Mutational analysis of a minibinder against a Nudix hydrolase domain

The target was a Nudix hydrolase domain-containing protein from Lactobacillales: MGDEMMKDEIYHRVFGVYGIYYRQEQGLLVISKTSGPYANRLDLPGGSMAEGEGLDDTLRREFLEETGMQLINYQQLGITSFRYPWRFETFTINNHIAVFNLVQQVHGNVAEKVREFPGQDSKGALFVKLADITPENSSPLVLKAKKFIQNNEFDFADTILQEWQVL

The starting design was a 71-residue minibinder: QRRYRSLADDMTRAAVQIIESAKNGTPYEREQVPERKARLQRFLNGKLADDEGTTPEDKRAARRLLRALSQ

Backbone model:
Amino acid sequence: MGDEMMKDEIYHRVFGVYGIYYRQEQGLLVISKTSGPYANRLDLPGGSMAEGEGLDDTLRREFLEETGMQLINYQQLGITSFRYPWRFETFTINNHIAVFNLVQQVHGNVAEKVREFPGQDSKGALFVKLADITPENSSPLVLKAKKFIQNNEFDFADTILQEWQVL
Amino acid sequence: QRRYRSLADDMTRAAVQIIESAKNGTPYEREQVPERKARLQRFLNGKLADDEGTTPEDKRAARRLLRALSQ
């Protein structure tokens, strides 16, 4: 078992750009995932770069598509990574590299449902109170965002998980 | 650094990327196109109905993009 894991550690590298948008009365803006390693969990709005996109292009496009809001003002916080067991094609470890942005101003409103737990909504954007964000219902990206909001300081330490269960 | 774009630019980039994914995307990207298209179409129609916050220029862009997404 141990030798097989060491021999079979093949990393899937994915890079994405994400936004943290927090409103004191409403909570953290999140999306419900339907596929990938974070299926049926809360995740941050964002995603992978399409061909020819820069970081700003990616964030603006993903935010508009996923939340229905136009980004007006935001500030890049930095980059960190998340590694965990996840089988996909020939890969056995996921290495998710994420750029985090603090969203300061948007235009528009999200068509939202208030969600306490994952798996109830059909892939919409919503605000969730921080108290309702847990390791069991969220991606590690959302947990980083929660910690940042609570501490007013982003923890850029890499995250290594020994286990990961796709829901 | 100029990090802001007009709404018309943001809508255009989103629509173009959806159209490109439909034509040249991976199987996974093509599979996502119907839902992405529907979401953007709802957004664009919302802008056409918005008498207070959407400029005539942005409404013209929205109409053009709805036409492009329909084909």
């Amino acid at each position: 078992m141990g030798d097989e894991m060491m021999k079979d550690e093949i990393y899937h590298r994915v890079f994405g750009v994400y936004g943290i948008y927090y409103r004191q009365e409403q909570g953290l803006l999140v999306i419900s995932k339907t596929s990938g390693p974070y299926a049926n969990r809360l995740d941050l709005p964002g995603g992978s770069m399409a061909e020819g996109e820069g970081l700003d292009d990616t964030l603006r496009r993903e935010f508009l598509e996923e939340t229905g809001m136009q980004l007006i003002n935001y500030q890049q916080l930095g980059i960190t990574s998340f590694r965990y067991p996840w089988r996909f094609e020939t890969f056995t470890i996921n290495n998710h590299i994420a750029v985090f942005n603090l969203v300061q101003q948007v235009h528009g409103n999200v068509a939202e449902k208030v969600r306490e737990f994952p798996g109830q909504d059909s892939k919409g954007a919503l605000f969730v109170k921080l108290a309702d964000i847990t390791p069991e219902n969220s991606s590690p990206l959302v947990l980083k965002a929660k910690k940042f909001i609570q501490n007013n300081e982003f923890d850029f330490a890499d995250t290594i998980l020994q286990e990961w269960q796709v829901l | 650094q100029r990090r802001y774009r007009s709404l018309a630019d943001d809508m255009t980039r989103a629509a173009v990327q959806i159209i490109e994914s439909a034509k040249n995307g991976t199987p996974y990207e093509r599979e996502q196109v119907p839902e992405r298209k529907a979401r953007l179409q709802r957004f664009l129609n919302g802008k056409l109905a918005d008498d207070e916050g959407t400029t005539p220029e942005d409404k013209r862009a929205a109409r053009r993009l709805l036409r492009a997404l329909s084909q």

The site centred on a target helix bearing charged residues (Asp56, Asp57, Arg60, Arg61 and Glu65) and the hydrophobic Leu64, followed by a loop at Gly68 and a strand carrying Gln70 and Ile72. The binder met it with its N-terminal loop and first two helices. All structures and outcomes described here were computed from models of the interface, not measured. Each variant was compared with the template, the best design up to that point.

The binder mutation p.Asp10Arg lowered predicted affinity sharply. In helix 1, Asp10 had formed a salt bridge with target Arg60 and a hydrogen bond to target Gln70. The variant could not be placed with confidence, plausibly because it set a long, positive side chain against another arginine.

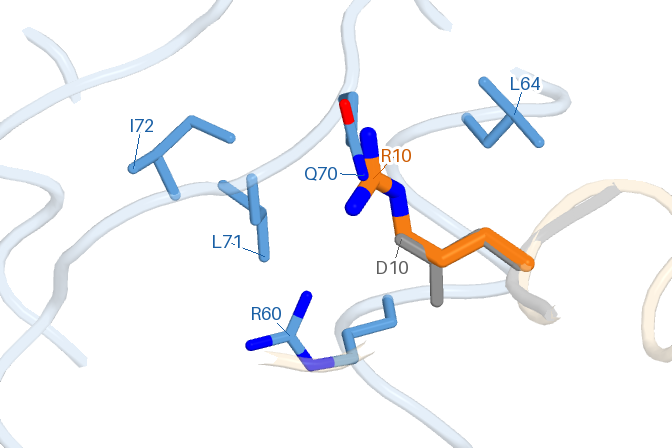
Binder p.Asp10Arg is laid onto the template pose near target Arg60 and Gln70, with the old side chain gray, the new one orange and target residues blue. Only one of the repeated predictions is pictured each time, with dashes for its possible hydrogen bonds; a bond that most other predictions lack is treated as absent in the text.

Predicted affinity also fell steeply with p.Tyr28Leu/p.Glu35Ala. These helix 2 residues had only grazed target Ser35 and Ser122, respectively, yet no reliable binding mode remained. Such light contacts did not explain the loss.

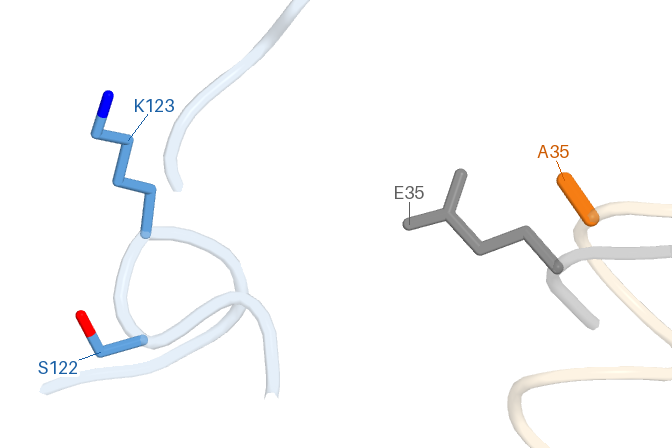
Binder p.Glu35Ala is shown with target Ser122 and Lys123.

With p.Asp10Glu/p.Met11Phe, predicted affinity fell, and the placement was again uncertain. Glutamate kept the charge that had paired with target Arg60 but lengthened its reach, while phenylalanine put a rigid ring where Met11 had brushed target Leu64. Either could have spoiled the fit.

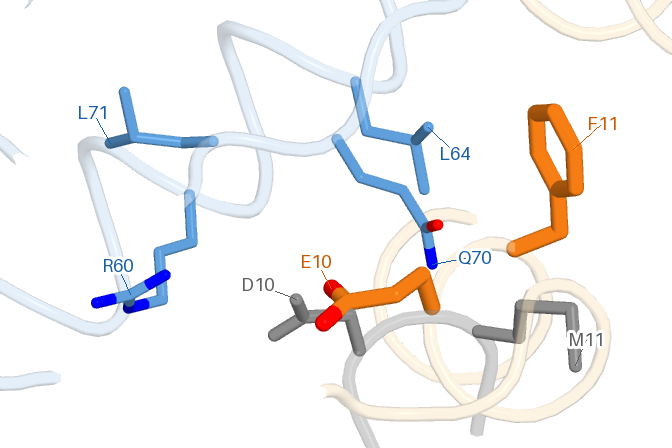
Binder p.Asp10Glu/p.Met11Phe is shown with target Arg60, Leu64 and Gln70.

The variant p.Arg5Asn/p.Met11Glu/p.Ala14Ser suffered a large fall in predicted affinity and had no dependable pose. Arg5, in the N-terminal loop, had paired with target Asp57, lain against Arg60 and made a backbone hydrogen bond to Gln70. Met11 and Ala14 had both lightly touched target Leu64, so making them polar may have been costly, although the three effects could not be separated.

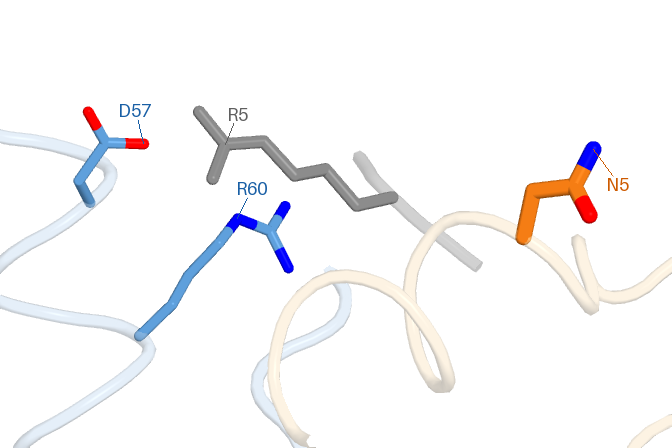
Binder p.Arg5Asn is laid onto the template pose beside target Asp57 and Arg60.

Introducing p.Leu7Asp reduced predicted affinity greatly. Leu7, in helix 1, had packed against target Gln70, and without it the model found no convincing complex. The stem of a glutamine offers a surface for nonpolar packing, which a short, charged aspartate would probably cover poorly.

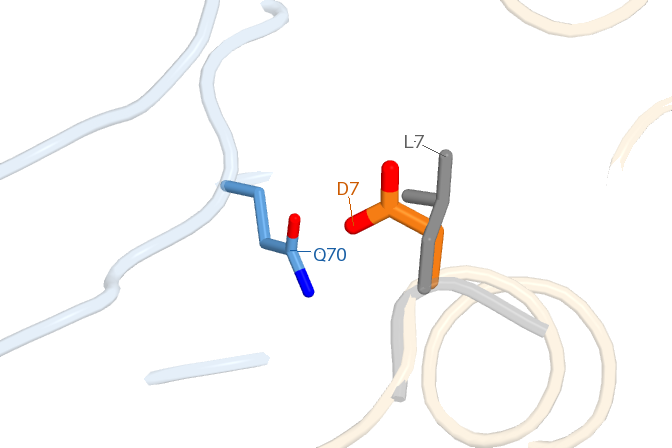
Binder p.Leu7Asp is laid onto the template pose beside target Gln70.

For p.Arg5Lys/p.Glu29Asp/p.Phe43Val, predicted affinity rose markedly. Lys5 kept the backbone hydrogen bond to target Gln70, giving up the salt bridge to Asp57 but also the close approach to the like-charged Arg60. In helix 2, Phe43 had rested on target Leu64 and Gly68, whereas Val43 rested on Gly68; position 29 had no steady contact before or after.

The binder shifted, so that its Arg42 packed on target Val114 and its Lys47 hydrogen-bonded to the backbone of target Gly68. Less repulsion and a smaller side chain at 43 may have allowed a better seating, but no single mutation could be credited. This variant became the template.

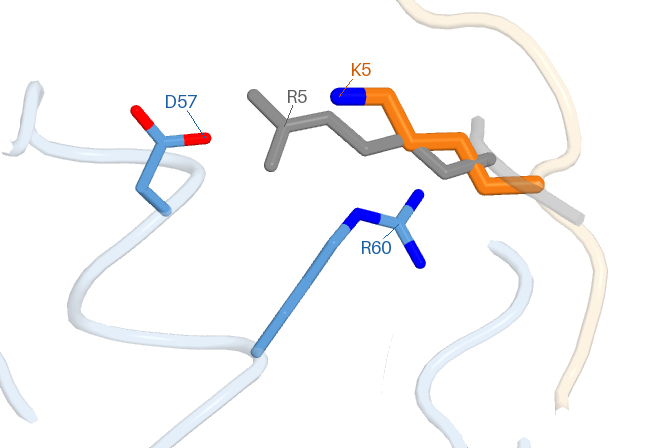
Binder p.Arg5Lys is shown with target Asp57 and Arg60.

A steep fall in predicted affinity followed p.Glu52Leu, which left the pose unresolved. Glu52 lay in the loop after helix 2 and had no steady contact with the target, so the contacts offered no explanation.

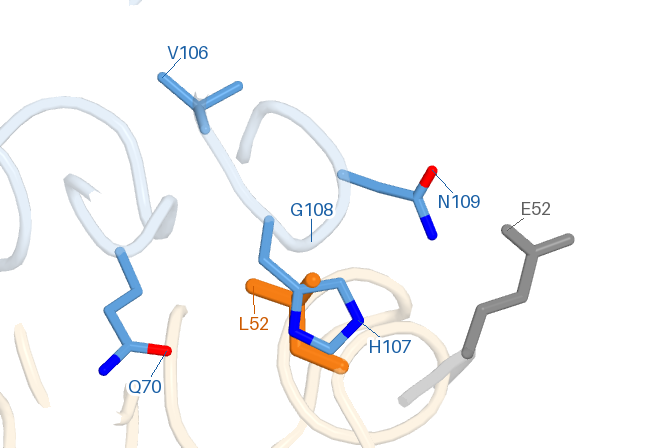
Binder p.Glu52Leu is laid onto the template pose near target His107, Gly108 and Asn109.

The pair p.Leu40Met/p.Gly53Asn raised predicted affinity. Neither original residue had consistently touched the target. In the shifted pose, Met40 of helix 2 packed on target Glu65, while the loop residue Asn53 lay against target His107 and made a backbone hydrogen bond to it. Either addition could have helped, and both mutations were carried forward in the new template.

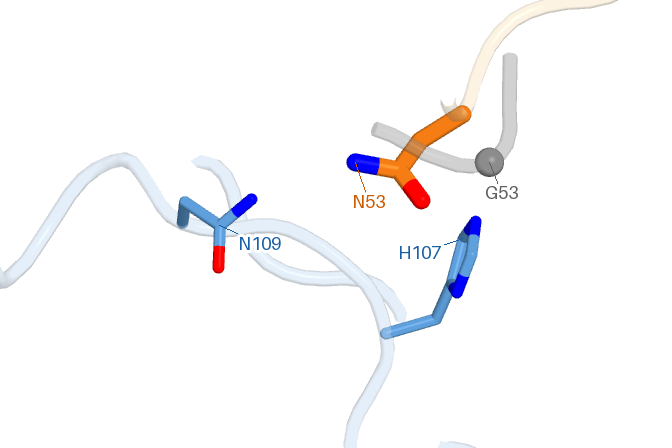
Binder p.Gly53Asn is shown with target His107 and Asn109.

Predicted affinity fell with p.Asp10Asn. Asparagine is nearly the shape of aspartate but neutral, and it kept neither the salt bridge to target Arg60 nor the hydrogen bond to Gln70, merely brushing Leu64 and Gln70. Binder Glu35 gained a hydrogen bond to target Ser35, but binder Leu7 and Asn53 lost their holds on Gln70 and His107. The carboxylate therefore seemed to help position the binder as a whole.

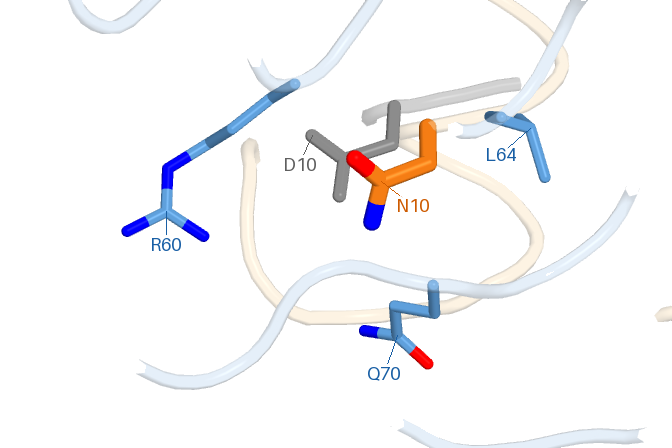
Binder p.Asp10Asn is shown with target Arg60, Leu64 and Gln70.

The combination p.Ala14Tyr/p.Arg36Ala/p.Val43Met brought a large fall in predicted affinity. Tyr14 packed on target Arg61 and Leu64, where alanine had scarcely reached Arg61, and Met43 added Glu65 to valine's contacts with Leu64 and Gly68. Ala36, however, lost the arginine's salt bridge to target Glu65.

The pose moved, giving binder Pro27 and Arg39 new bonds to target Glu51 and Glu62, but parting binder Asp10 from target Arg60 and binder Gln17 from Ala50 and Arg61. The added bulk may have displaced helix 1, and the extra packing apparently did not make up for the losses.

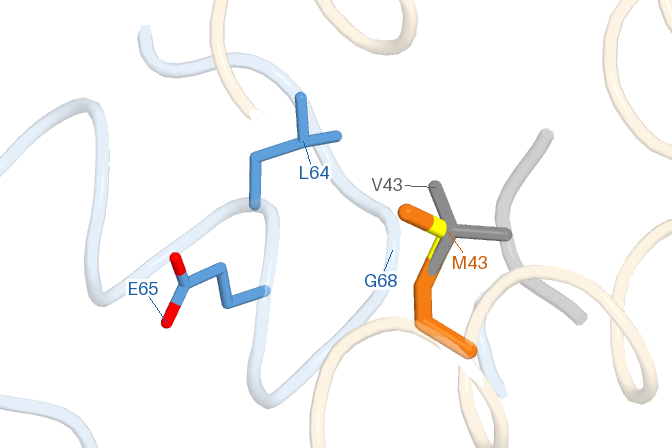
Binder p.Val43Met is shown with target Leu64, Glu65 and Gly68.

With p.Tyr28Phe/p.Val43Ala, predicted affinity dropped considerably. Position 28 traded a glancing contact with target Gly36 for one with Phe88. Val43 had packed on target Leu64 and Gly68, whereas Ala43 only skimmed these and their neighbours. Alanine was probably too small to fill the space, though both mutations may have contributed.

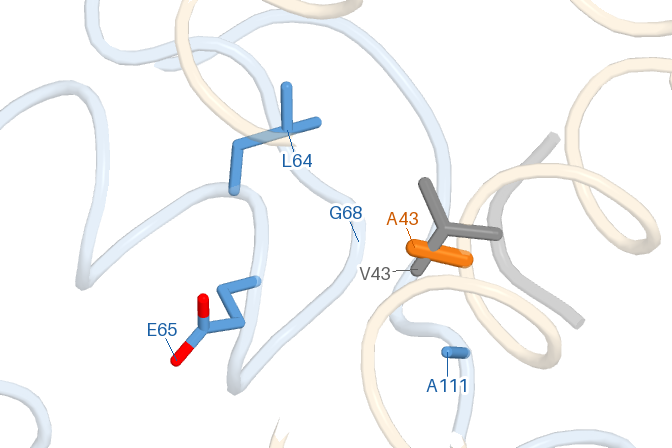
Binder p.Val43Ala is shown with target Leu64, Glu65, Gly68 and Ala111.

The mutation p.Glu35Val left predicted affinity essentially unchanged. Glu35 had packed on and hydrogen-bonded to target Thr34; valine instead lay against target Gly119 and Gln120, and binder Arg39 gained packing on target Glu66. The exchange appeared roughly even, and the template was retained.

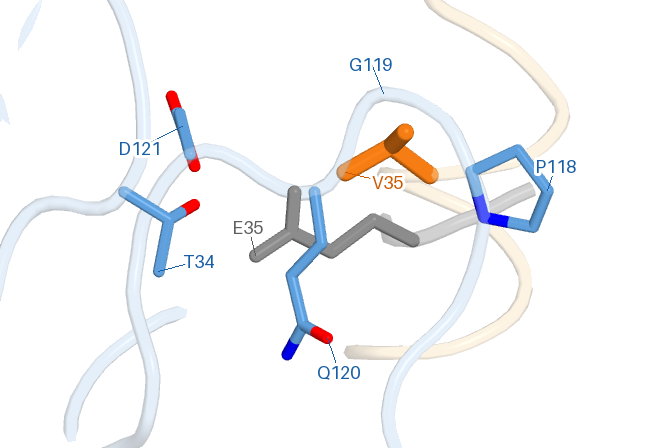
Binder p.Glu35Val is shown with target Thr34, Gly119 and Gln120.

Predicted affinity fell heavily for p.Arg36Asp/p.Asp50His, and no trustworthy pose emerged. Arg36 of helix 2 had packed on target Glu65 and formed a salt bridge with it, despite lying near target Arg61. Aspartate would turn that attraction into repulsion. This was the likelier cause, since the loop residue Asp50 had only grazed target Asn109, but it was not tested alone.

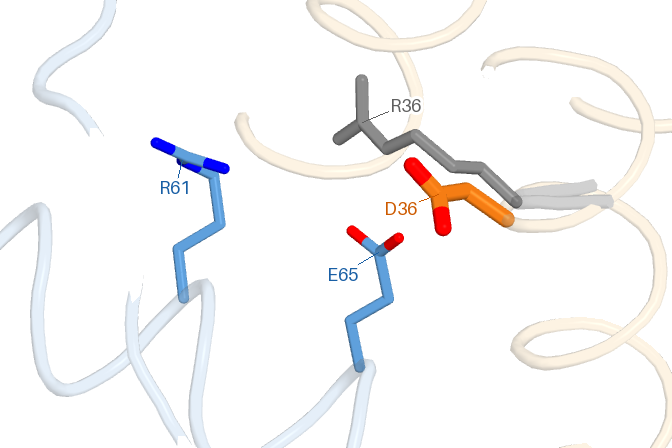
Binder p.Arg36Asp is laid onto the template pose beside target Arg61 and Glu65.

The variant p.Asp10Leu/p.Val16Pro lowered predicted affinity substantially. Leu10 packed on target Leu64 and Gln70 but could not reproduce the aspartate's polar bonds to Arg60 and Gln70. Position 16 made no steady contact in either form, although proline, lacking a backbone NH, may have distorted helix 1. The binder shifted and gained packing elsewhere, while its Arg39 lost a salt bridge to target Glu65 and its Asn53 left His107.

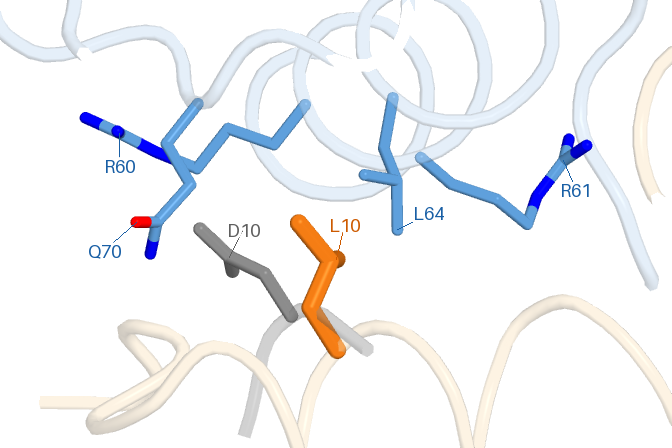
Binder p.Asp10Leu is shown with target Arg60, Arg61, Leu64 and Gln70.

On its own, p.Met11Asn caused a large fall in predicted affinity. In this template Met11 packed on target Leu64, and its short, polar replacement yielded no well-defined complex. Since the variants carrying phenylalanine or glutamate here had also fared poorly, a flexible, nonpolar side chain seemed to suit this leucine best.

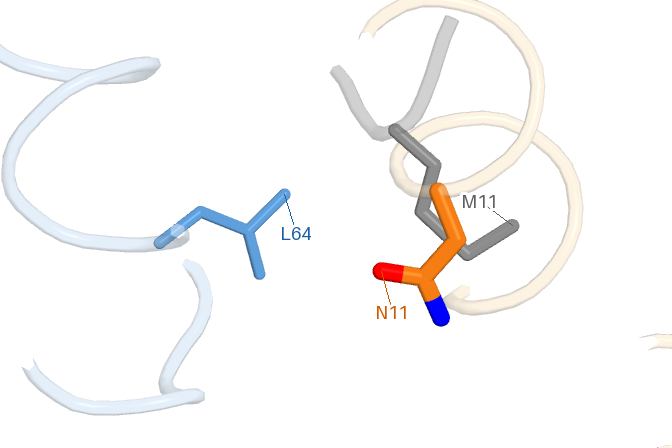
Binder p.Met11Asn is shown with target Leu64.

Tested alone, p.Tyr28Phe lowered predicted affinity. Removing the hydroxyl ended a faint contact with target Gly36, while binder Arg39 gained a salt bridge to target Glu66; neither change readily explained the result. The fall was smaller than with p.Tyr28Phe/p.Val43Ala, suggesting that alanine at 43 had carried a cost of its own.

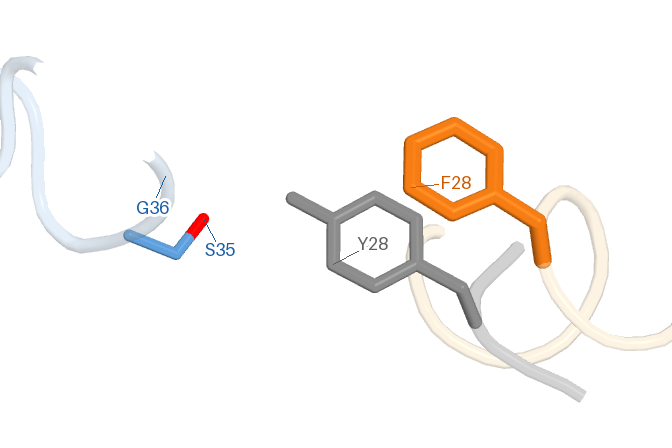
Binder p.Tyr28Phe is shown with target Ser35 and Gly36.

Predicted affinity rose with p.Ser21His. Ser21, in helix 1, had made no steady contact, and histidine only just reached target Ala50 and Glu51, but the pose shifted. Binder Gln17 exchanged packing on target Ala50 and Arg61 for a hydrogen bond to Glu53. Binder Thr26 packed on target Glu51, and Asp29 hydrogen-bonded to that residue's backbone, while Asn53 lost its packing on target His107. The benefit thus seemed indirect, arising from new contacts along the loop containing Glu51. This variant became the template.

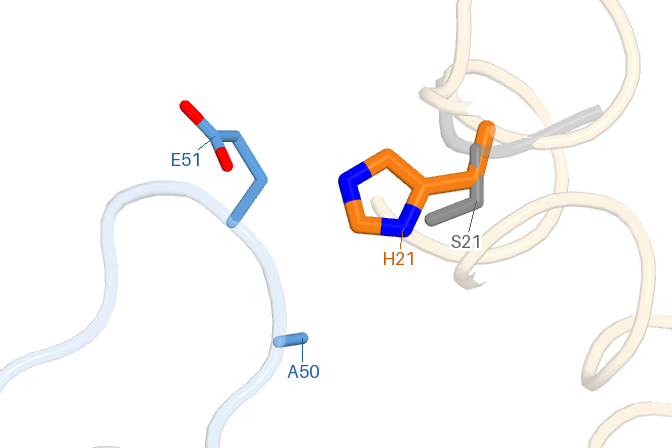
Binder p.Ser21His is shown near target Ala50 and Glu51, with the previous binder laid onto the new pose.

The combination p.Tyr4Arg/p.Leu7Ala/p.Asp10Gln sent predicted affinity sharply down. Tyr4 had packed on target Ile72, but arginine found no stable partner. Ala7 hardly reached target Gln70, and Gln10 packed on Leu64 and Gln70 without keeping the aspartate's hydrogen bond. Binder Asp29 gained packing on target Glu51, while Asn53 lost its bond to His107. All three mutations loosened the grip on the same target strand, so their shares were unclear.

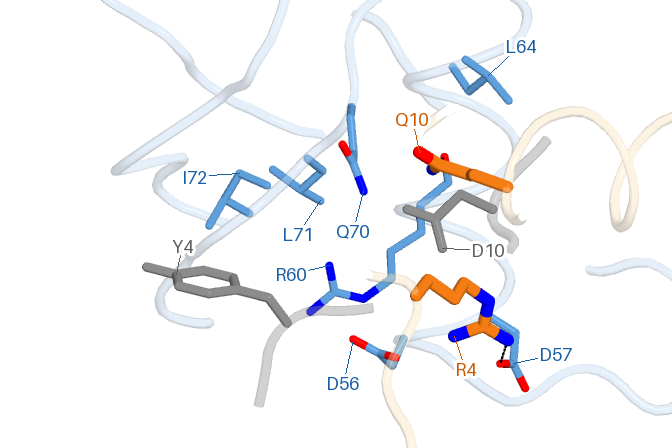
Binder p.Asp10Gln and p.Tyr4Arg are shown with target residues including Arg60, Leu64, Gln70 and Ile72.

The best design overall was therefore p.Arg5Lys/p.Ser21His/p.Glu29Asp/p.Leu40Met/p.Phe43Val/p.Gly53Asn, with a confidently modelled interface and a predicted affinity far above that of the starting design.

Its sequence was: QRRYKSLADDMTRAAVQIIEHAKNGTPYDREQVPERKARMQRVLNGKLADDENTTPEDKRAARRLLRALSQ

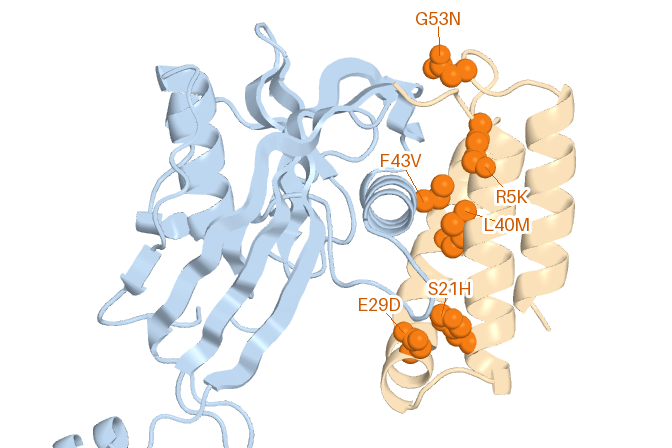
The final complex is shown with the target pale blue, the binder pale orange and the side chains that differ from the start as orange spheres.

Taken together, the predictions favored a binder that held the target strand with Tyr4 on Ile72 and with Leu7, the backbone of Lys5 and the carboxylate of Asp10 on Gln70. Every variant that replaced Asp10 fared worse, although its salt bridge to target Arg60 was absent from the final model. Around target Leu64 and Gly68, the preference was for nonpolar side chains of moderate size, methionine at binder position 11 and valine at 43. The acidic target residues Glu62, Glu65 and Glu66 were met by binder Arg36 and Arg39.

At the margins, the favored designs made hydrogen bonds from binder Gln17 to target Glu53 and Arg61, Asp29 to the Glu51 backbone, Lys47 to the Gly68 backbone and Asn53 to His107, and they carried histidine at 21. Binder position 35 tolerated valine, whereas Tyr28 and Glu52 were best kept despite their scant contacts. The predictions argued against a positive or neutral residue at 10, aspartate at 7 and a polar residue at 11, and, less directly, against losing the positive charge at 36 or shrinking 43 to alanine.